# A helical minibinder against an Oceanobacillus lipoprotein domain

The target is the Ltp-like helix-turn-helix region of a putative host cell surface-exposed lipoprotein from Oceanobacillus. Its binding site is mostly helical, with exposed aromatic side chains set among acidic and polar ones.

Target sequence: MSVSQENAIRQAESYLDFSAFSKSGLIEQLEYEGFSKEDATFAVENIEVDWRAQAVLHAESYLDFSGFSRSGLIDQLLYEGHSEADANYAAEQVGL

Starting binder, 82 residues: SALEELKREYEVMMRVVALYEGEPGGEKAEILAAIIQFKGRIGEVTEERLEILLGELRYKLEKFVRDFPEARELFERELAAE

Co-folded model of the target and the binder:
């Protein structure tokens, strides 16, 4: 494991500690910070994130500041890169 | 200090998002969600982790202003006023 890969992992873990992400969204965040796509992808896959749980946390964060219809919440989660299955699961878990 | 600089940028972001009256959704929903998570965690983190979190907020704000040109004008005006 290279220093760059170790740094990408540490940074990905820090982002997940503060915010919910889809897999693609976290990779894009790491690329914004200057990591290569390869290193960002390696980091995100190496952490073994529960993306379904991330979708639920993401849905909860939206509901903290605004009401959403079921379809509106699902559309927002899809916009952020969550799978359709995970977006539907998240809507069910938050009572929509 | 790094903490004071992060708090100042956070406050500018809060003002821009609050002053932009567009509908919630898209990039506005994303930046609002990130701001709320940040607010809950700002007192618990090291300086190094604060720099990482600032990167998250900057990226999400950049996407927000890209999608909403009026928001970019608000952000630039508020940042200049500090």
């Amino acid at each position: 494991m290279s220093v760059s890969q170790e740094n990408a992992i540490r940074q990905a873990e820090s982002y997940l500690d503060f915010s919910a992400f889809s897999k693609s969204g976290l990779i894009e965040q790491l690329e914004y910070e200057g990591f290569s796509k390869e290193d960002a992808t390696f980091a995100v896959e190496n952490i073994e994130v529960d993306w379904r749980a991330q979708a639920v946390l993401h849905a909860e964060s939206y509901l903290d500041f605004s009401g959403f219809s079921r379809s509106g919440l699902i559309d927002q989660l899809l916009y952020e890169g969550h799978s359709e299955a995970d977006a539907n699961y998240a809507a069910e878990q938050v009572g929509l | 200090s790094a903490l004071e600089e992060l708090k100042r940028e956070y406050e500018v972001m809060m003002r821009v998002v609050a002053l932009y009256e567009g509908e919630p959704g898209g990039e506005k929903a994303e930046i609002l969600a990130a701001i709320i998570q940040f607010k809950g965690r700002i007192g618990e983190v090291t300086e190094e982790r604060l720099e990482i979190l600032l990167g998250e907020l900057r990226y999400k704000l950049e996407k927000f202003v890209r999608d909403f040109p009026e928001a970019r004008e608000l952000f630039e005006r508020e940042l200049a006023a500090e």

The binder's second helix lies against the target's Tyr62 and Phe65, and its third helix runs from the target's Phe18 past Tyr15 to Tyr32. Each variant is compared with the parent, the best design so far. All structures and binding effects described here, however plausible, are predictions and have not been measured.

## The target's Phe65, Glu33 and Asp17

The first variant combines L32S and G55K, and the modelled interface is about as good as the parent's. Binder Leu32 rests on the target's Phe65, a contact the small serine does not hold. Binder Lys55 keeps the glycine's backbone hydrogen bond to target Gln29 and adds packing against target Tyr15 and Glu33. A loss and a gain may be cancelling, and the parent stays.

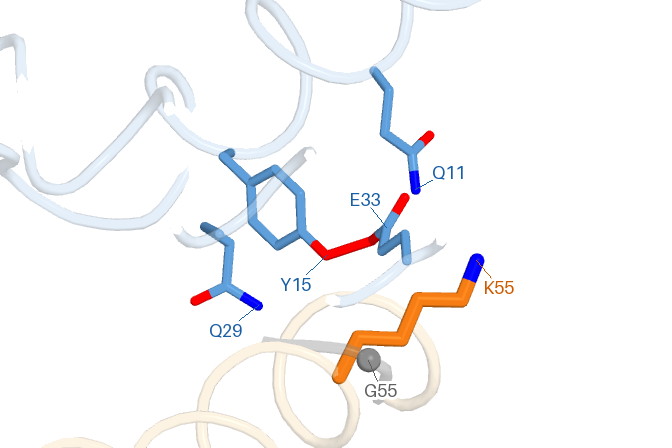
G55K near target Tyr15, Gln29 and Glu33, with the old residue in gray, the new side chain in orange and target residues in blue. In every panel, a dashed line is a polar contact in that particular model; the discussion ignores those that don't recur across predictions.

Pairing R49K with G55K is also computed to be neutral. Binder Arg49 lies on the target's Phe18 and forms a salt bridge with its Asp17, whereas the shorter lysine keeps only the packing. Binder Lys55 now forms a salt bridge with target Glu33, so one ion pair is exchanged for another. Neither substitution is kept.

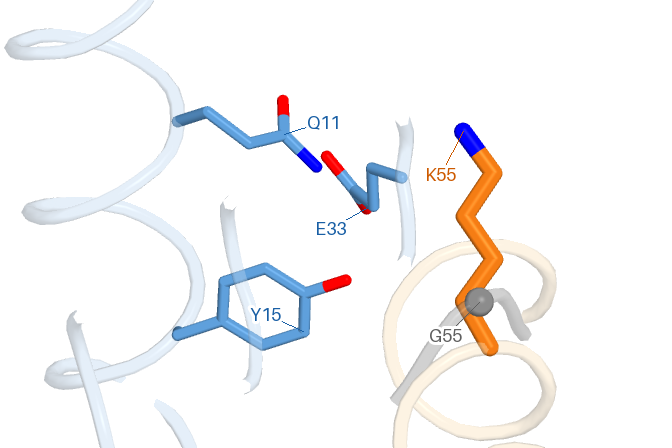
G55K beside target Gln11, Tyr15 and Glu33.

## The binder's second helix and the loop before it

With A33S and E48D, the modelled interface deteriorates. Binder Ala33 fits against the target's Ser61 and Tyr62, while binder Glu48 has no lasting contact. The variant cannot be placed reliably, so its contacts are unknown. A hydroxyl may suit the alanine's snug position poorly, and aspartate favors helices less than glutamate does.

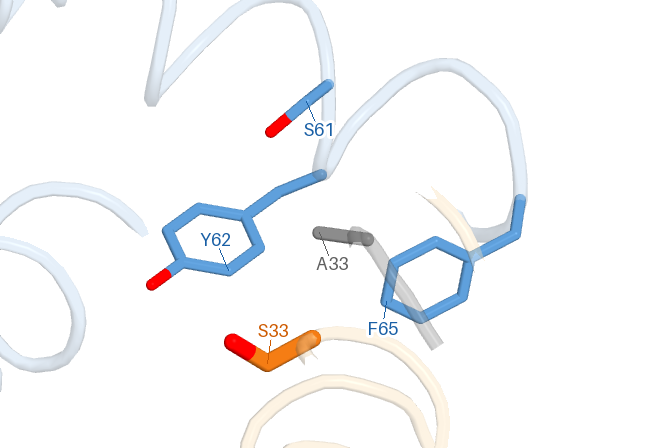
A33S laid onto the parent's pose, near target Ser61, Tyr62 and Phe65.

G26D together with K60L is computed to be strongly unfavorable. Binder Gly26, in a loop, makes a backbone hydrogen bond to target Gln76, and binder Lys60 only grazes target Phe21 and Gln29. No dependable binding mode emerges. Aspartate could restrict the loop and adds negative charge near an acidic surface, though the leucine may contribute too.

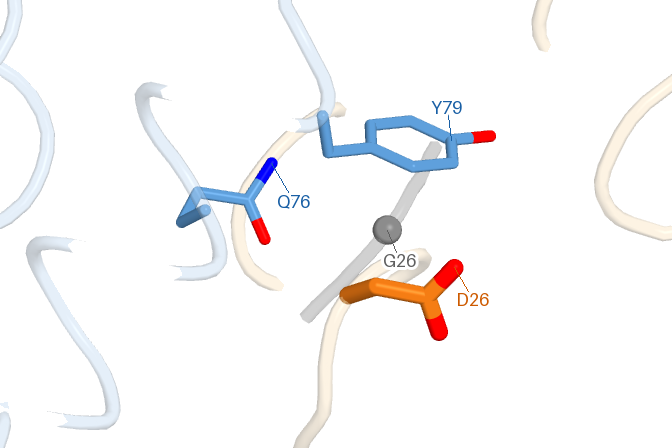
G26D laid onto the parent's pose, near target Gln76 and Tyr79.

## Along the binder's third helix

The modelled interface deteriorates sharply with I52F and R58Y. In the parent, binder Ile52 sits against the target's Ser14 and Tyr15, and binder Arg58 just brushes target Tyr32. The variant's position on the target is uncertain. A rigid phenyl ring may be too bulky for the isoleucine's place, but its effect cannot be separated from that of the new tyrosine.

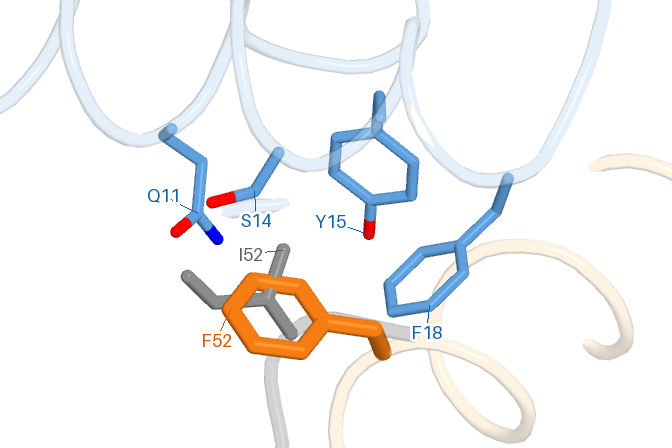
I52F among target Gln11, Ser14, Tyr15 and Phe18.

R49K returns with K60Y, a combination computed to be unfavorable and left without a trustworthy pose. Binder Arg49's bridge to target Asp17 is presumably lost again, this time with no Lys55 to compensate. Replacing the binder's peripheral Lys60 with a ring also removes a positive charge near an acidic target.

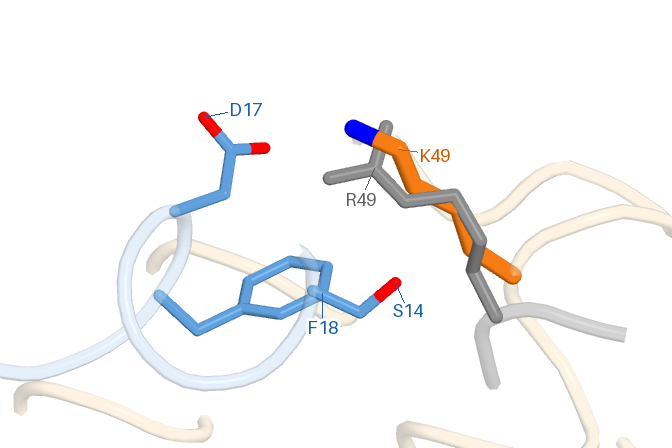
R49K laid onto the parent's pose, near target Ser14, Asp17 and Phe18.

When I52V accompanies Y59R, the modelled interface deteriorates. Valine offers less surface than binder Ile52 to the target's Ser14 and Tyr15, and arginine replaces the ring that binder Tyr59 lays across target Glu28, Gln29 and Tyr32. Poorer packing at either place is a reasonable inference, although the complex is too uncertain to show it.

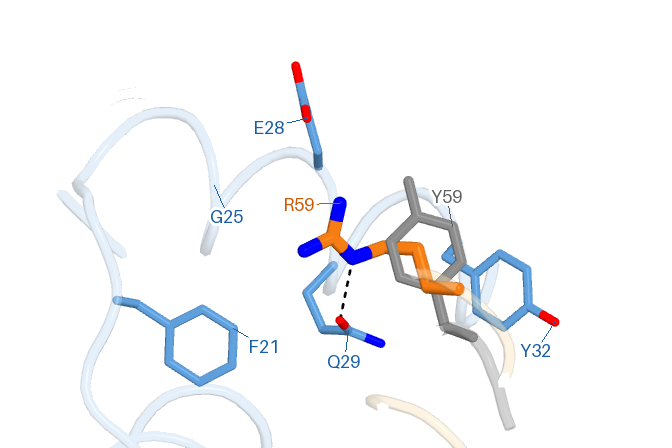
Y59R near target Phe21, Glu28, Gln29 and Tyr32.

Y59R with M14K is computed to be very unfavorable, again with no settled placement. Binder Met14, in the first helix, makes no sustained contact with the target, so a charge there might act through the binder's own fold. The recurrence of Y59R casts suspicion on losing the ring, without isolating it.

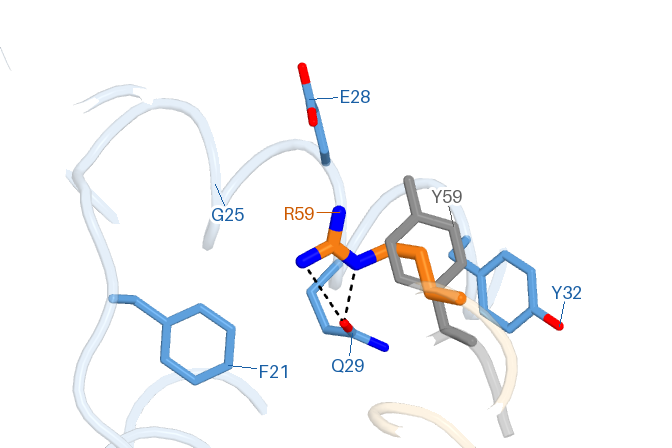
Y59R with target Glu28, Gln29 and Tyr32 around it.

E56Q and K60R bring a large deterioration of the modelled interface. Binder Glu56 nestles among the target's Tyr15, Phe21 and Gln29 and hydrogen-bonds to its Ser19. Glutamine has a similar shape but is generally a weaker acceptor, while arginine preserves the charge of binder Lys60. With no reliable pose, the size of this effect remains unexplained.

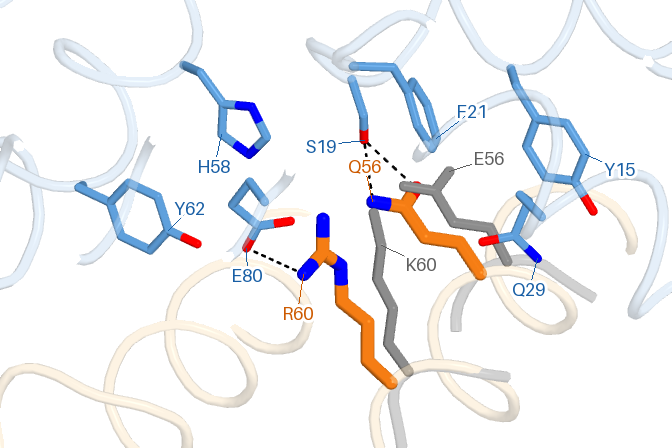
E56Q and K60R, with target residues including Tyr15, Ser19, Phe21 and Gln29.

## Around the target's Phe18 and Phe65

The variant carrying Q37M and L53W leaves the modelled interface about level with the parent's. Binder Gln37 only skims the target, whereas methionine reaches target Phe65. Binder Trp53 packs against target Phe18, as the leucine did. Elsewhere, binder Gly26 and Glu27 lose their hold on target Gln76 and Tyr79, which may offset the added hydrophobic contact. The parent is retained.

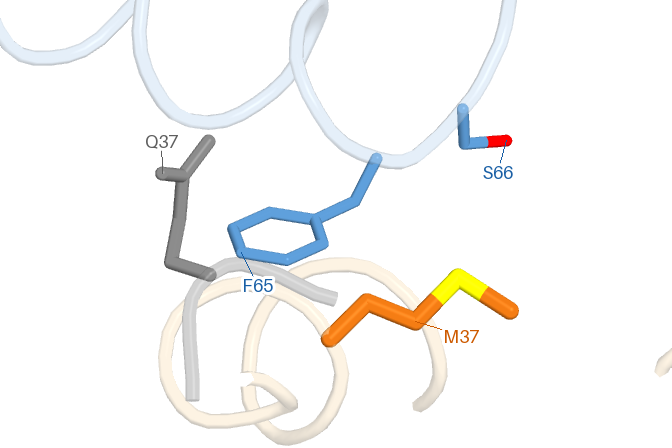
Q37M near target Phe65 and Ser66, with the parent laid onto the variant's pose.

L32S combined with I35L is computed to be favorable. This time binder Ser32 stays against the target's Phe65, and binder Ala33 also meets that ring. Neither isoleucine nor leucine at binder position 35 has a steady target contact. Farther away, binder Lys63 gains a salt bridge to target Glu80, and binder Glu27 moves its hydrogen bond from target Tyr79 to Gln76. The helices may be seating differently, but neither substitution can be credited alone. Both are carried into the new parent.

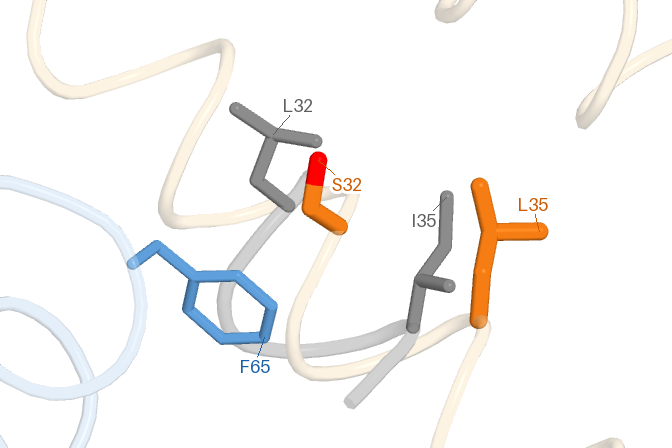
L32S and I35L, shown with target Phe65.

## The target's Glu33 and Glu80

On this parent, G55K and K63R improve the modelled interface greatly. Binder Lys55 retains the backbone hydrogen bond to target Gln29, lays its chain against target Tyr15 and Glu33, and forms a salt bridge with that glutamate. Binder Arg63 maintains the lysine's bridge to target Glu80, and binder Pro24 comes to rest on target Phe68.

Long, positive side chains suit these acidic positions. Yet G55K appeared in two neutral variants, one with the same salt bridge, so the gain probably depends on the combination. This variant becomes the parent.

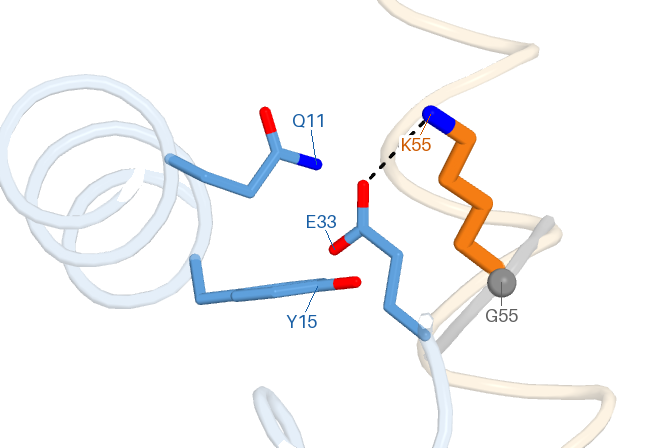
G55K alongside target Gln11, Tyr15 and Glu33.

## The target's Asp17 and Phe18

A34Q with R49K is computed to be highly unfavorable. Binder position 34 has no persistent target contact before or after. Binder Lys49 again keeps target Phe18 but loses Asp17, while binder Ala29 and Ala33 slip from target Tyr62 and Ser61, respectively. Since R49K was tolerated in the second variant, the missing bridge is probably only part of the cost.

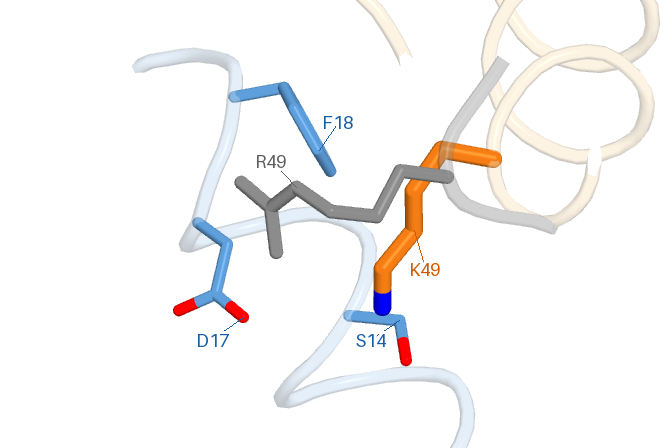
R49K beside target Ser14, Asp17 and Phe18.

The modelled interface also deteriorates severely with A34Q and F38R, and the binder shifts on the target. Binder Phe38 packs against target Phe18 in this parent, but the arginine lies on target Phe65 instead, which binder Gln34 only brushes. Binder Pro24 leaves target Phe68, and the hydrogen bonds to target Gln76 and Tyr79 disappear. Losing the aromatic pairing may drive the shift, though A34Q is shared with the previous variant and could also matter.

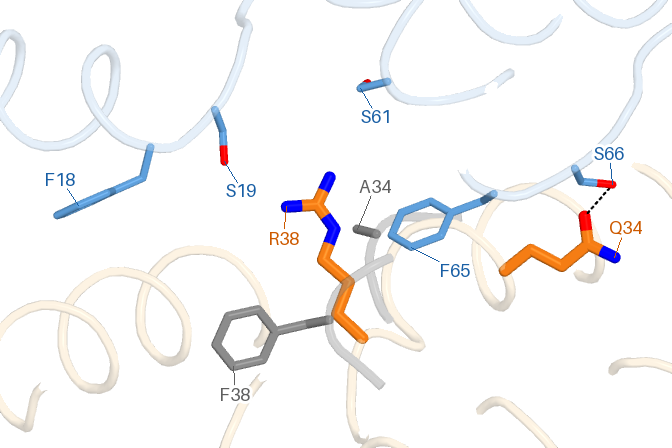
F38R and A34Q near target Phe18, Ser61 and Phe65, with the parent laid onto the variant's pose.

## The target surface around Gln29

R41Q and Y59R are computed to be markedly unfavorable together. Binder Gln41 gains packing on target Phe18, where this parent's arginine has no regular contact. Binder Arg59 forms a salt bridge with target Glu28, hydrogen-bonds to Gln29 and still lies against Tyr32. However, binder Phe38 leaves target Phe18 and binder Ala33 leaves target Tyr62. New polar contacts need not make a better interface, and all three variants with Y59R suggest that the flat ring fits better.

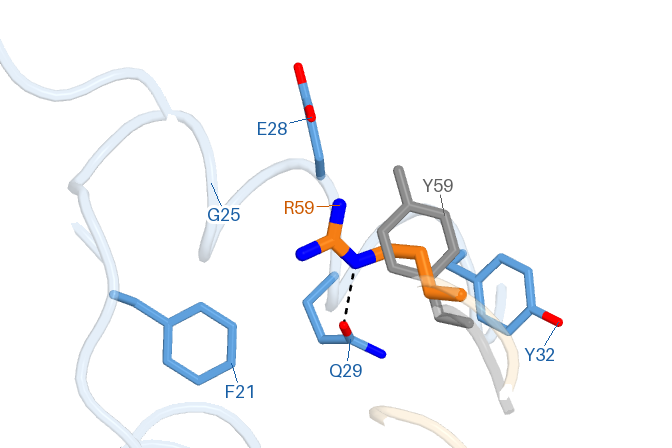
Y59R facing target Glu28, Gln29 and Tyr32.

With S32N and E56S, the modelled interface deteriorates greatly. Binder Asn32 keeps the serine's contact with target Phe65. Binder Ser56 touches target Tyr15 and hydrogen-bonds to Gln29, but lacks the glutamate's packing on target Phe21 and its hydrogen bond to Ser19. The earlier result with glutamine hints that the carboxylate matters as well as length, though neither substitution was tested alone.

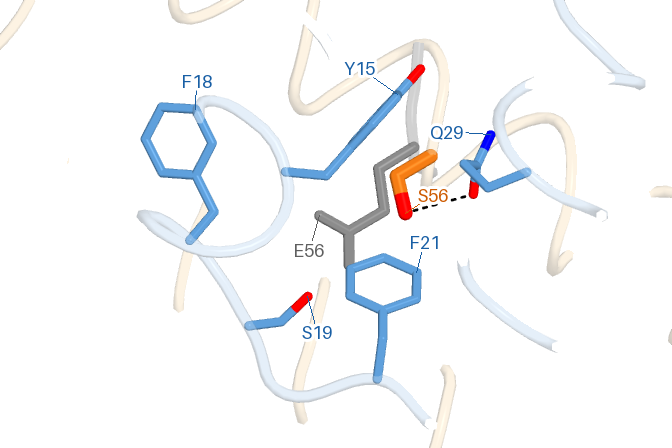
E56S among target Tyr15, Ser19, Phe21 and Gln29.

## What the target asks of a binder

The best design carries L32S, I35L, G55K and K63R. Its interface is confidently predicted and is computed to be much more favorable than the starting one.

Final sequence: SALEELKREYEVMMRVVALYEGEPGGEKAEISAALIQFKGRIGEVTEERLEILLKELRYKLERFVRDFPEARELFERELAAE

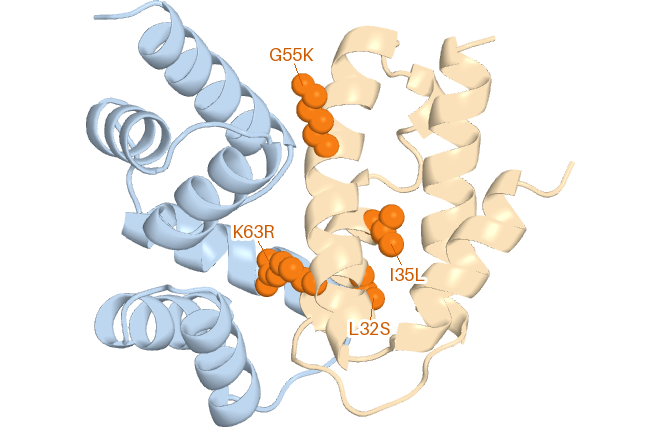
The final complex, with the target in pale blue, the binder in pale orange and the side chains that differ from the start as orange spheres.

The predictions favor covering the target's exposed rings. Binder Phe38, Ile52 and Leu53 surround target Phe18, and binder Tyr59 lies against target Tyr32. Over target Tyr62 and Phe65, the favored design places small residues, Ala29, Ser32 and Ala33, beside the hydrophobic Ile36. In the preceding loop, binder Pro24 meets target Phe68 and binder Gly26 bonds through its backbone to target Gln76.

They also favor long, positive side chains opposite the target's acids: binder Arg49 for Asp17, Lys55 for Glu33 and Arg63 for Glu80. Binder glutamates fit where they can accept hydrogen bonds, with Glu56 at target Ser19, Glu30 at target His58 and Tyr62, and Glu27 at target Tyr79.

The predictions argue against arginine in place of binder Phe38 or Tyr59, against resizing Ile52 or replacing Glu56, and for caution at Gly26, Ala33, Ala34, Arg49 and Lys60. Because every variant changes two residues, these preferences are inferences, firmest where a pattern recurs with different partners.